The surface that the binder covers is a largely helical stretch of an EthD domain-containing protein from Pseudomonadota, where charged and hydrophobic side chains lie close together. The binder is a nanobody, numbered sequentially along its chain rather than by an antibody scheme. All structures and effects described here come from computation, not experiment.

Target sequence: MSVSYFIRYEGEPEDAERFFSHYRTQHAAIMRQYPGIRACKLHHPVPWNDPVNVNKDRVLVLAELVFDDIDALNGALNAEIRMMSREDFLNFPKIIDGKISHLAVETETVF

Starting nanobody: DVQLQASGGGSVQAGGSLRLSCVASQNIRDLEFMGWYRQVPGSQRERVALIFGDLKFIAGSVEGRFTISRDNAKNSIYLQMNNLKPEDSAVYYCRAFDGGVYWGQGTQVTVSS

A model of the two together, with the target as the first chain:
Amino acid sequence: MSVSYFIRYEGEPEDAERFFSHYRTQHAAIMRQYPGIRACKLHHPVPWNDPVNVNKDRVLVLAELVFDDIDALNGALNAEIRMMSREDFLNFPKIIDGKISHLAVETETVF
Amino acid sequence: DVQLQASGGGSVQAGGSLRLSCVASQNIRDLEFMGWYRQVPGSQRERVALIFGDLKFIAGSVEGRFTISRDNAKNSIYLQMNNLKPEDSAVYYCRAFDGGVYWGQGTQVTVSS
């Protein structure tokens, strides 16, 4: 069963175009070097309407790093290259009220 | 804001040693990482050494010669620079990250042949 590492970004970047451009180029180039990484997916919020009045979450973007299993994920997180990806946050534009949170999950397909 | 004070630069002959210090205004246990960068005029700053909790990075060009360390009680990190070479001459900067980005003022290192 594959394991995904989700990174949830909150806040308002001072320059959204530069934020995503940097992510897709320099930051992605670093993450491609993670041992065992299979994919990096950016999940951009979209506007939607729900006839049920649900609470809508507000995120800047939800990133997903895909691995074959938990050992592969843990190997990547402990690699030297992971320190370089954390350091690269110094190169992103400022995010007003920015918060970053992380979650590792195992995916189960129910149907 | 985190304020950073870098010191310990100076002039030394090739083969000599210097120890750089960077003191933070707040508890460095709350910082995700700290590190040293250097810059020669007209060039981009280059990474020299980083410390992330228990993990350390040393740039290949200074591996075996430079060592980074941390003293939580003094809210400080250090760069021990041994066997200095003229190409190590630069302004050295301390940086820190806790979600916000902080730079210290630089300290000049000059290595004469």
């Amino acid at each position: 069963m594959s394991v995904s590492y989700f990174i949830r970004y909150e806040g308002e970047p001072e320059d959204a175009e530069r934020f995503f451009s940097h992510y897709r180029t320099q930051h992605a180039a670093i993450m491609r070097q993670y041992p065992g990484i299979r994919a990096c997916k950016l999940h951009h919020p979209v506007p939607w309407n729900d006839p049920v009045n649900v609470n809508k979450d507000r995120v800047l973007v939800l990133a997903e790093l895909v691995f074959d299993d938990i050992d592969a994920l843990n190997g990547a997180l402990n690699a030297e290259i992971r320190m370089m990806s954390r350091e690269d946050f110094l190169n992103f534009p400022k995010i007003i009220d920015g918060k970053i949170s992380h979650l590792a999950v195992e995916t189960e397909t129910v149907f | 804001d985190v304020q950073l004070q870098a010191s310990g630069g100076g002039s030394v002959q090739a083969g000599g040693s210097l120890r750089l210090s960077c003191v933070a205004s707040q508890n460095i246990r709350d910082l995700e990482f700290m590190g040293w960068y250097r810059q020669v005029p007209g060039s981009q700053r280059e990474r020299v050494a980083l410390i992330f909790g228990d993990l350390k990075f040393i740039a290949g060009s200074v591996e075996g010669r430079f060592t980074i360390s941390r003293d939580n009680a003094k809210n400080s990190i250090y760069l021990q620079m041994n066997n200095l070479k003229p190409e190590d001459s630069a302004v050295y900067y301390c940086r820190a990250f806790d979600g916000g980005v902080y730079w210290g003022q630089g300290t000049q290192v000059t290595v004469s042949s």

At the outset, the binder's CDR1 pairs Glu32 with target Arg86 and lays Phe33 against Glu87 and Leu90. Framework residues Tyr37 and Arg47 engage target Glu87 through a hydrogen bond and a salt bridge, respectively. CDR2 gathers around target Met83, and CDR3 around Leu90. Each variant carries its swaps on the best design so far, initially this one, and is compared with it.

Adding F52Y+R95W to the binder should make binding weaker. Binder Phe52 rests on target Met83 and Arg86, and binder Arg95 on Leu90. The swaps add a hydroxyl to one and replace the other's flexible cation with a bulky ring, but the variant cannot be placed reliably, so its contacts are unknown.

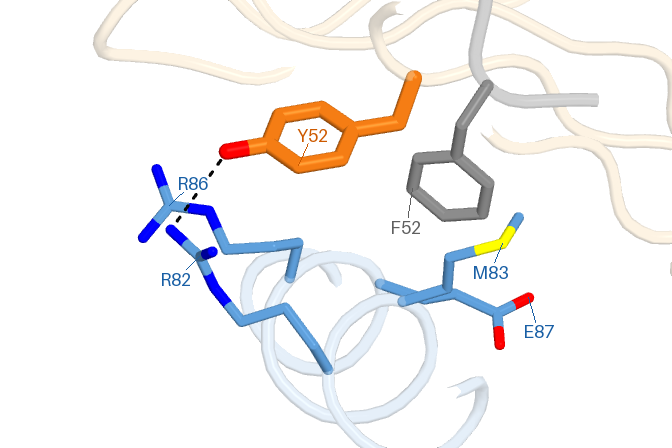
F52Y beside target Met83 and Arg86, with the old side chain in gray, the new one in orange and target residues in blue. Only one of the repeated predictions is pictured each time, with dashes for its possible hydrogen bonds; the text counts only contacts that most of the models share.

With L55I+F97A, the binder is predicted to grip the target less well. Its Leu55 contacts target Met83, and its Phe97 covers Phe89 and Leu90. No dependable arrangement emerges after the swaps. Alanine gives up a broad hydrophobic face, a plausible cost, though isoleucine's different branching may also matter.

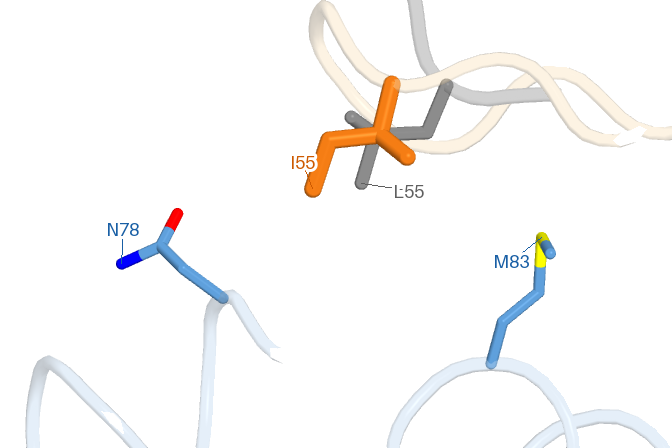
L55I with target Asn78 and Met83.

Applied to the starting design, L50A+F52M strongly favors binding in the model. Binder position 50 moves from target Glu87 to Met83, while Met52 lies along Asn78, Arg82 and Met83 instead of Met83 and Arg86. The whole binder shifts: Phe33 trades target Leu90 for Met83, Leu55 reaches Asn78, Arg47 leaves Met84 and pairs with Glu80, and Tyr37 loses its hydrogen bond. A smaller side chain and a more flexible one may together let CDR2 settle around target Met83. Both swaps are carried forward.

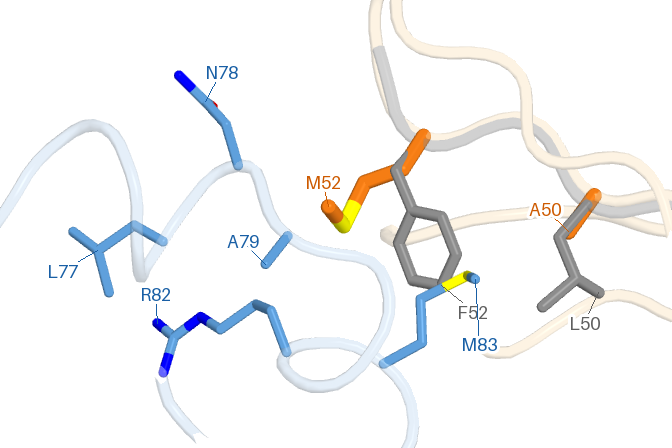
L50A+F52M near target Asn78, Arg82 and Met83, with the old binder laid onto the new pose.

As a result of F57S+F97L, much predicted affinity is lost. In the shifted arrangement, binder Phe57 covers target Ala79, Glu80 and Met83, and binder Phe97 spans Arg86, Glu87 and Leu90. The variant has no trustworthy placement, perhaps because removing both rings strips packing from both ends of the site.

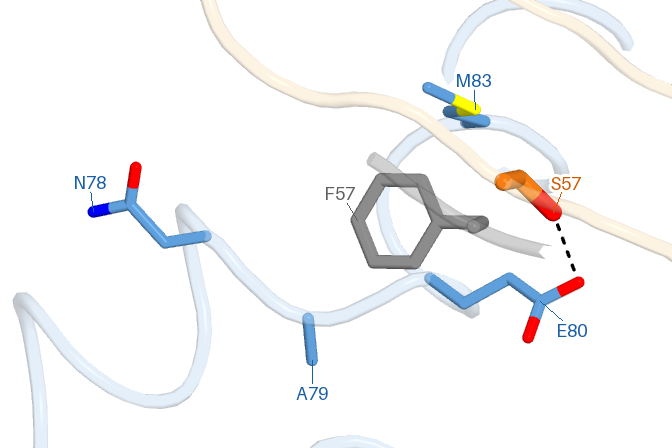
F57S with target Ala79, Glu80 and Met83.

Modeling suggests that with F33V+A50Y the binder loses a great deal of affinity. Its Phe33 and Ala50 both meet target Met83, with Phe33 extending to Arg86 and Glu87. The new complex is too uncertain to read, but valine may be too short and tyrosine too large for these places.

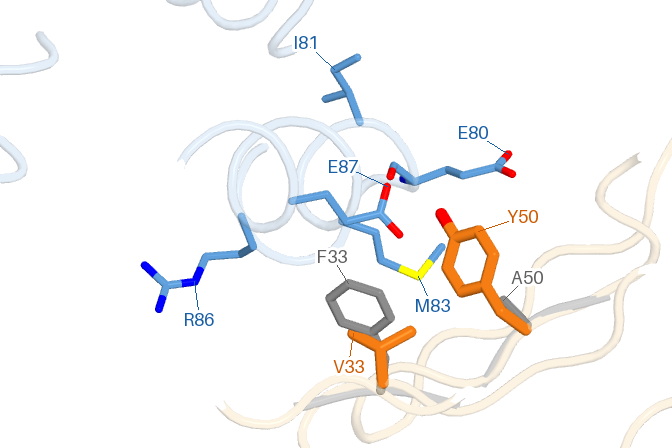
F33V+A50Y laid onto the earlier design's pose, near target Met83, Arg86 and Glu87.

The next variant, F97R+G100L, is expected to be a far looser binder. Binder Gly100 only grazes target Leu90, whereas Phe97 packs against it. Arginine in place of that ring could put positive charge near target Arg86, though without a reliable structure this remains conjecture.

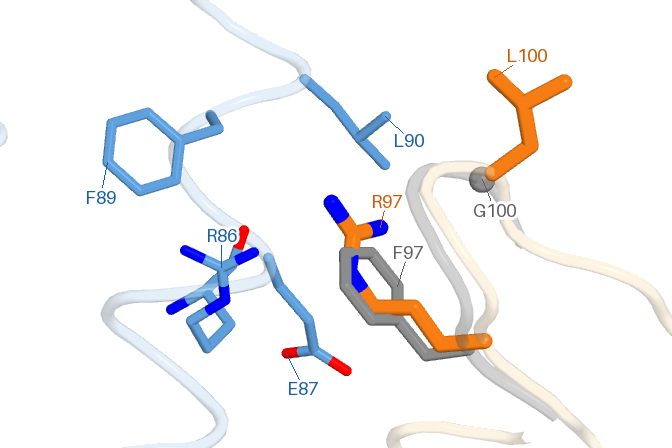
F97R+G100L laid onto the earlier design's pose, near target Arg86, Glu87 and Leu90.

Adding R95Q+F97R should make binding much weaker. Since the shift, binder Arg95 forms a salt bridge with target Glu87, which neutral glutamine cannot do. The binder again finds no convincing position, so an arginine at 97 apparently does not make up for losing both that charge and the ring.

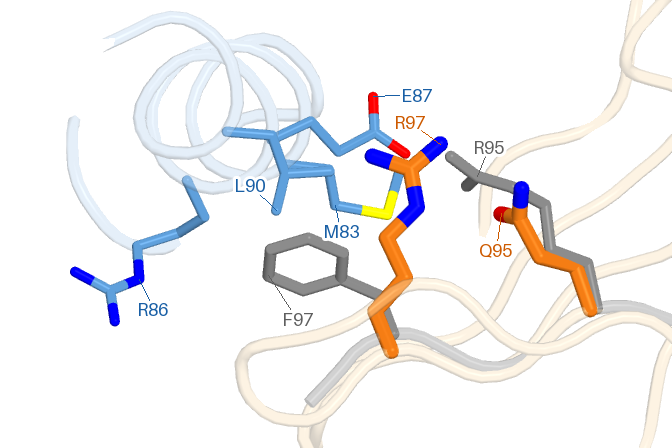
R95Q+F97R laid onto the earlier design's pose, near target Arg86, Glu87 and Leu90.

With L55K+V101I, the binder is predicted to grip the target better. Its Lys55 lies against target Asn78 as leucine did, while Ile101 makes real contact with Leu90, which valine only brushed. The extra carbon plausibly closes a hydrophobic gap, and lysine may suit a polar neighbor. This variant becomes the best design so far.

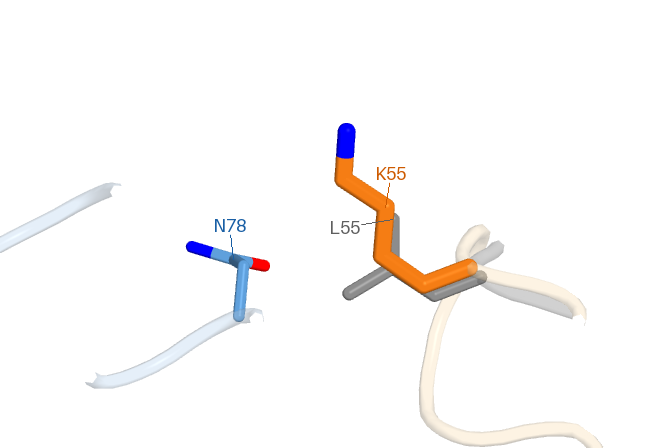
L55K beside target Asn78.

Applied to that design, F57Y+F97W strongly disfavors binding in the model. Both binder positions stay aromatic, yet the variant cannot be positioned with confidence. Aromatic character alone seems insufficient: the added hydroxyl near target Glu80 and Met83, or the larger ring near Arg86 and Leu90, may not fit.

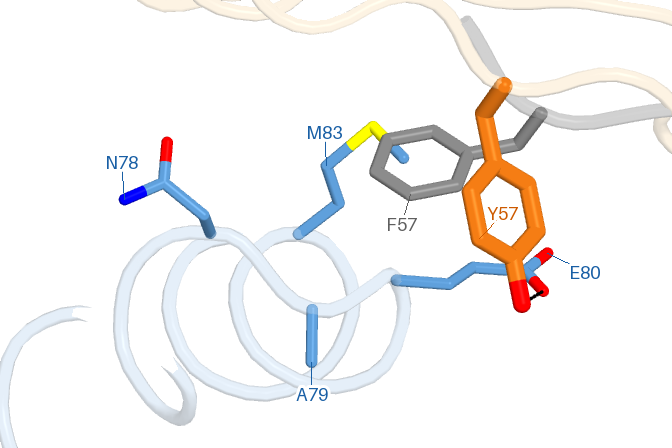
F57Y with target Ala79, Glu80 and Met83.

As a result of I58Y+G100A, predicted affinity is neither appreciably gained nor lost. Binder position 58 has no lasting target contact before or after, and Ala100 skims target Leu90 just as glycine did. These peripheral swaps are tolerated but are not carried forward.

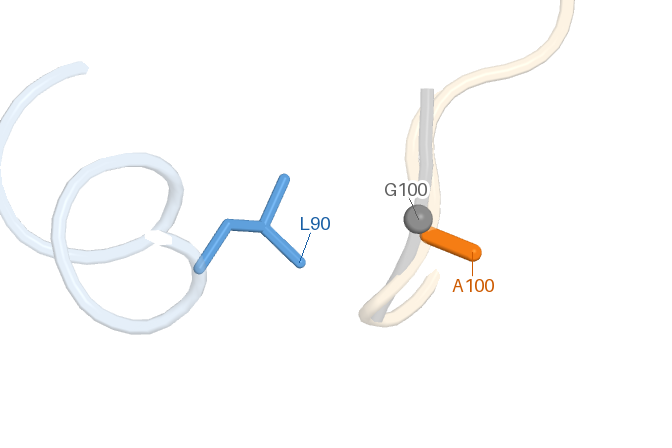
G100A beside target Leu90.

Modeling suggests that with F33M+M52F the binder loses affinity. Its Met33 keeps the ring's partners, target Met83, Arg86 and Glu87, but Phe52 holds only Arg82 and Met83, giving up Asn78. Binder Arg47 also switches its salt bridge from target Glu80 to Glu87. A rigid ring at 52 may follow the helix less well than methionine does.

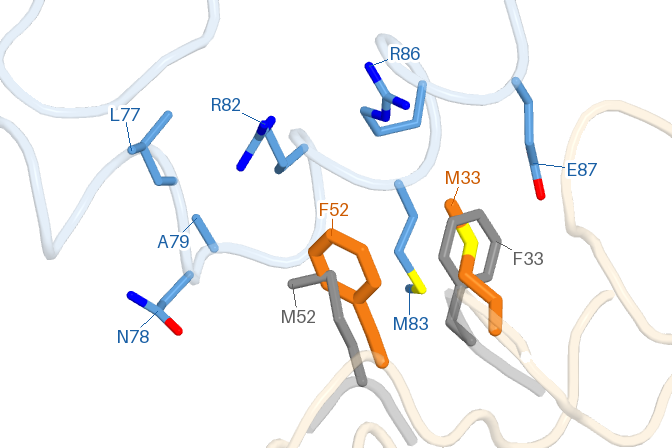
F33M+M52F with target Asn78, Arg82, Met83, Arg86 and Glu87.

The variant F33Y+A50L is expected to be a far looser binder. Its Tyr33 gains a hydrogen bond to target Glu87 but leaves Arg86. Binder Leu50 stays on target Met83, which gains contact with Arg47 and loses it with Phe57. Added bulk may disturb the packing around this methionine, at a cost the hydrogen bond does not repay.

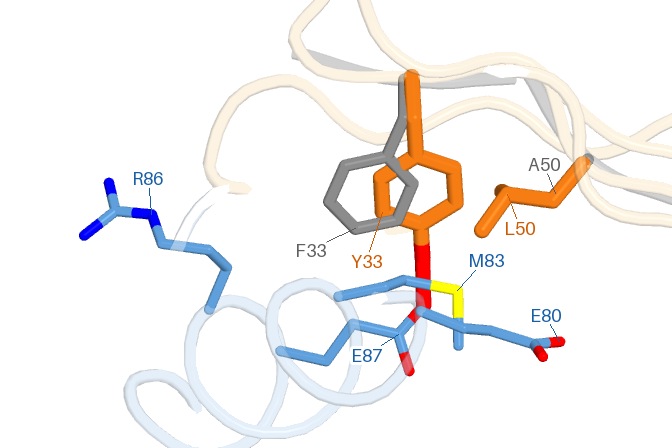
F33Y+A50L with target Glu80, Met83, Arg86 and Glu87.

Adding A50N+R95W should make binding much weaker. One swap puts a polar amide where binder Ala50 meets target Met83, and the other removes the charge that pairs with target Glu87. Either could be responsible, and the modeled complex is too doubtful to distinguish them.

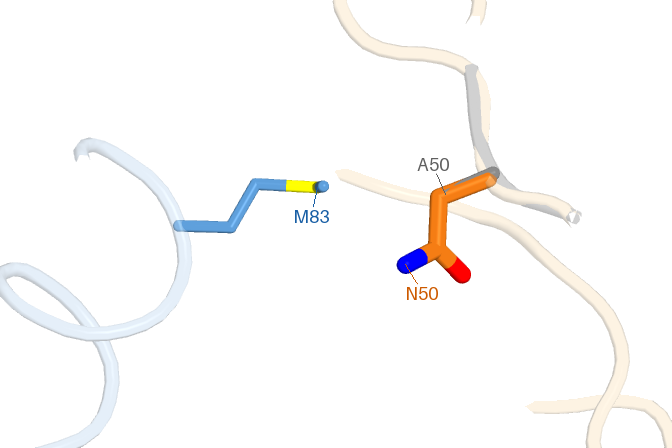
A50N laid onto the earlier design's pose, beside target Met83.

With F33V+M52F, the binder is predicted to grip the target far less well. Its Val33 reaches only target Met83, leaving Arg86 and Glu87, although binder Glu32 now packs against Arg86. Phe52 again misses target Asn78, and Arg47 again trades Glu80 for Glu87. The loss exceeds that of F33M+M52F, which differs only at 33, suggesting that this position needs reach.

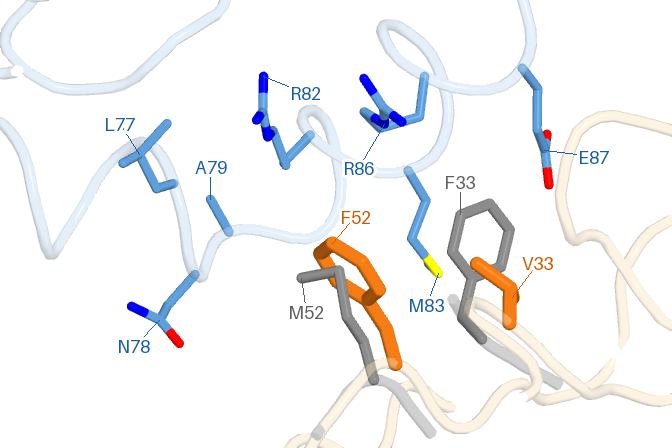
F33V+M52F with target Asn78, Arg82, Met83, Arg86 and Glu87.

Applied to the best design so far, F97V+G99R strongly disfavors binding in the model. Binder Val97 keeps target Glu87 but loses Arg86 and Leu90, while Arg99, like glycine, scarcely meets Leu90. The likeliest cost is the surface that the ring used to cover.

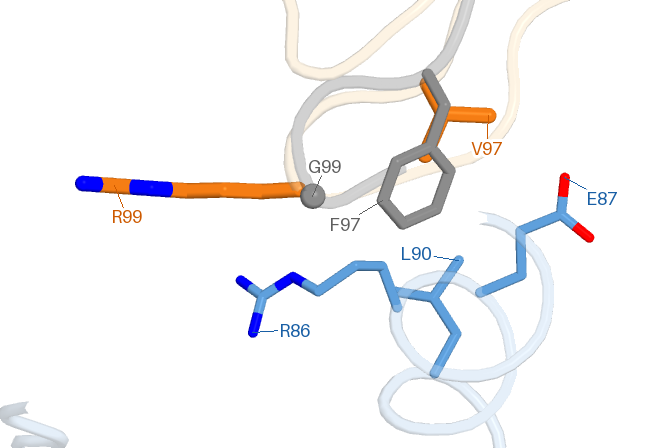
F97V+G99R with target Arg86, Glu87 and Leu90.

As a result of F57L+G99Q, predicted affinity falls steeply, and no credible binding arrangement remains. Binder Gly99 is marginal to the interface, so suspicion falls on the loss of Phe57's flat face over target Ala79, Glu80 and Met83. Replacing a glycine could also strain CDR3.

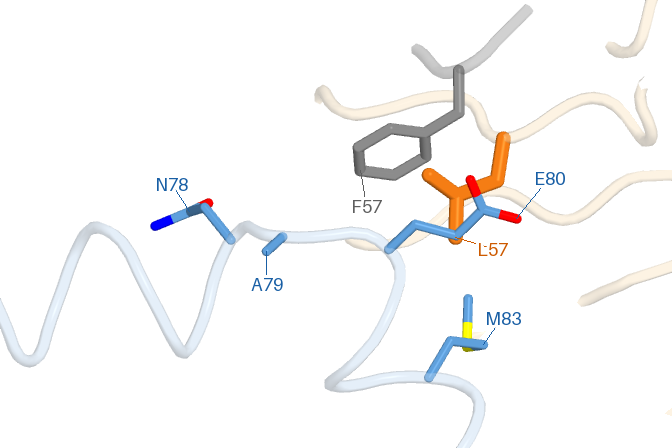
F57L with target Ala79, Glu80 and Met83.

Modeling suggests that with K55N+D98N the binder gains affinity. Its Asn55 keeps lysine's contact with target Asn78 and adds a hydrogen bond, as two amides readily can. Binder position 98 has no steady target contact in either form, so the new bond is the visible explanation, though removing a charge may contribute. Both swaps are carried forward.

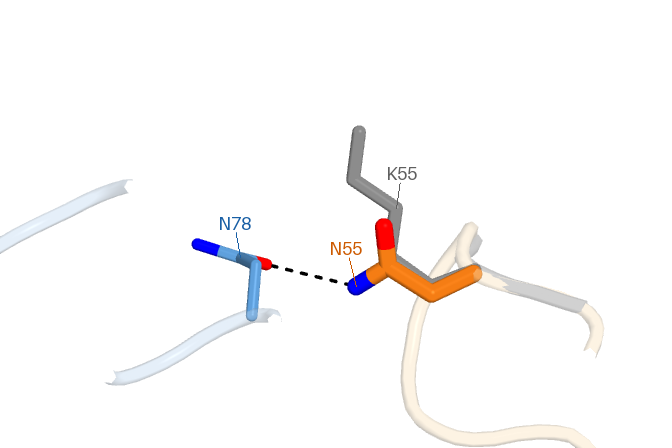
K55N beside target Asn78.

The variant F33L+G100T is expected to be a looser binder than this new design. Its Leu33 retains target Met83 and Glu87 but loses Arg86, while Thr100 remains at the fringe of Leu90. Binder Arg47 gains a salt bridge to target Glu87, apparently too little to offset the reduced coverage.

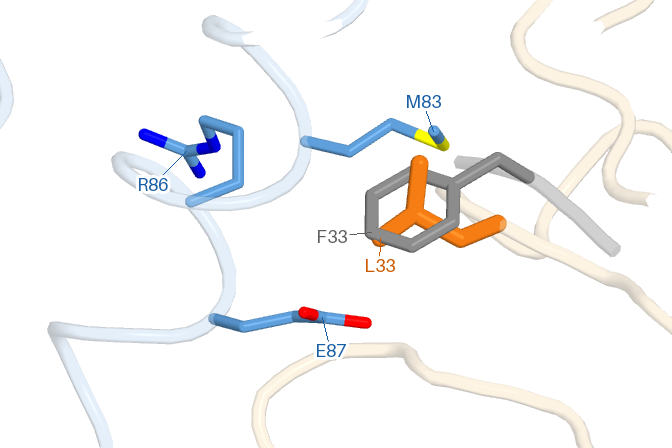
F33L with target Met83, Arg86 and Glu87.

Adding A50L+G99H should make binding weaker. Binder Leu50 contacts target Met83 as alanine does, and His99 lightly touches Arg86 as well as Leu90. The contacts do not explain the loss, although it agrees with earlier results for larger residues at 50.

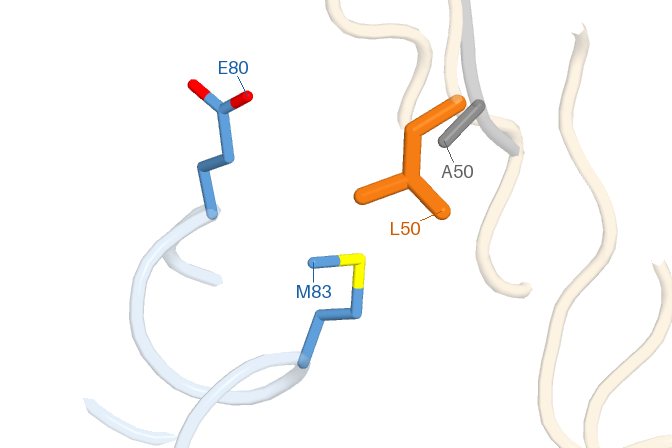
A50L with target Glu80 and Met83.

The best design overall carries L50A+F52M+L55N+D98N+V101I and is predicted to bind far better than the start, with a confidently modeled interface.

Final nanobody: DVQLQASGGGSVQAGGSLRLSCVASQNIRDLEFMGWYRQVPGSQRERVAAIMGDNKFIAGSVEGRFTISRDNAKNSIYLQMNNLKPEDSAVYYCRAFNGGIYWGQGTQVTVSS

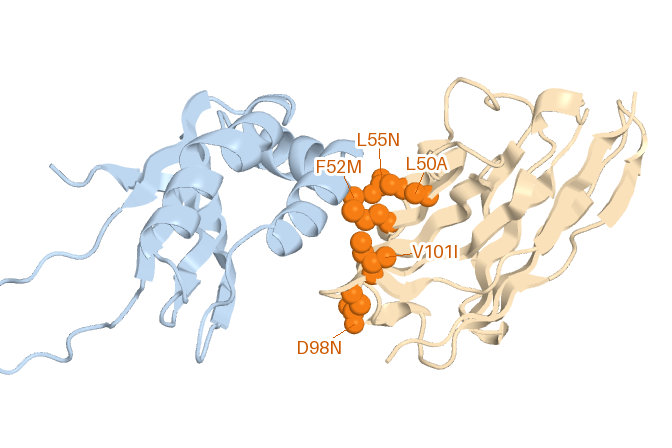
The final complex, with the target in pale blue, the binder in pale orange and side chains that differ from the start as orange spheres.

The predictions favor a binder that surrounds target Met83 with well-fitted nonpolar side chains: a small Ala50, a flexible Met52 that also reaches Asn78, and the rings of Phe33 and Phe57. Toward target Leu90 they favor Phe97 backed by Ile101. Polar partners complete the interface, with binder Asn55 hydrogen-bonded to target Asn78, and binder Glu32, Arg47 and Arg95 paired with target Arg86, Glu80 and Glu87, respectively.

They disfavor bulk at binder position 50, a ring at 52, loss of the charge at 95, and replacement of the phenylalanines at 33, 57 and 97, even by other aromatics. Larger residues at 99 and 100 show no benefit. Because every variant combines swaps, these preferences are inferred from recurring patterns rather than established one position at a time.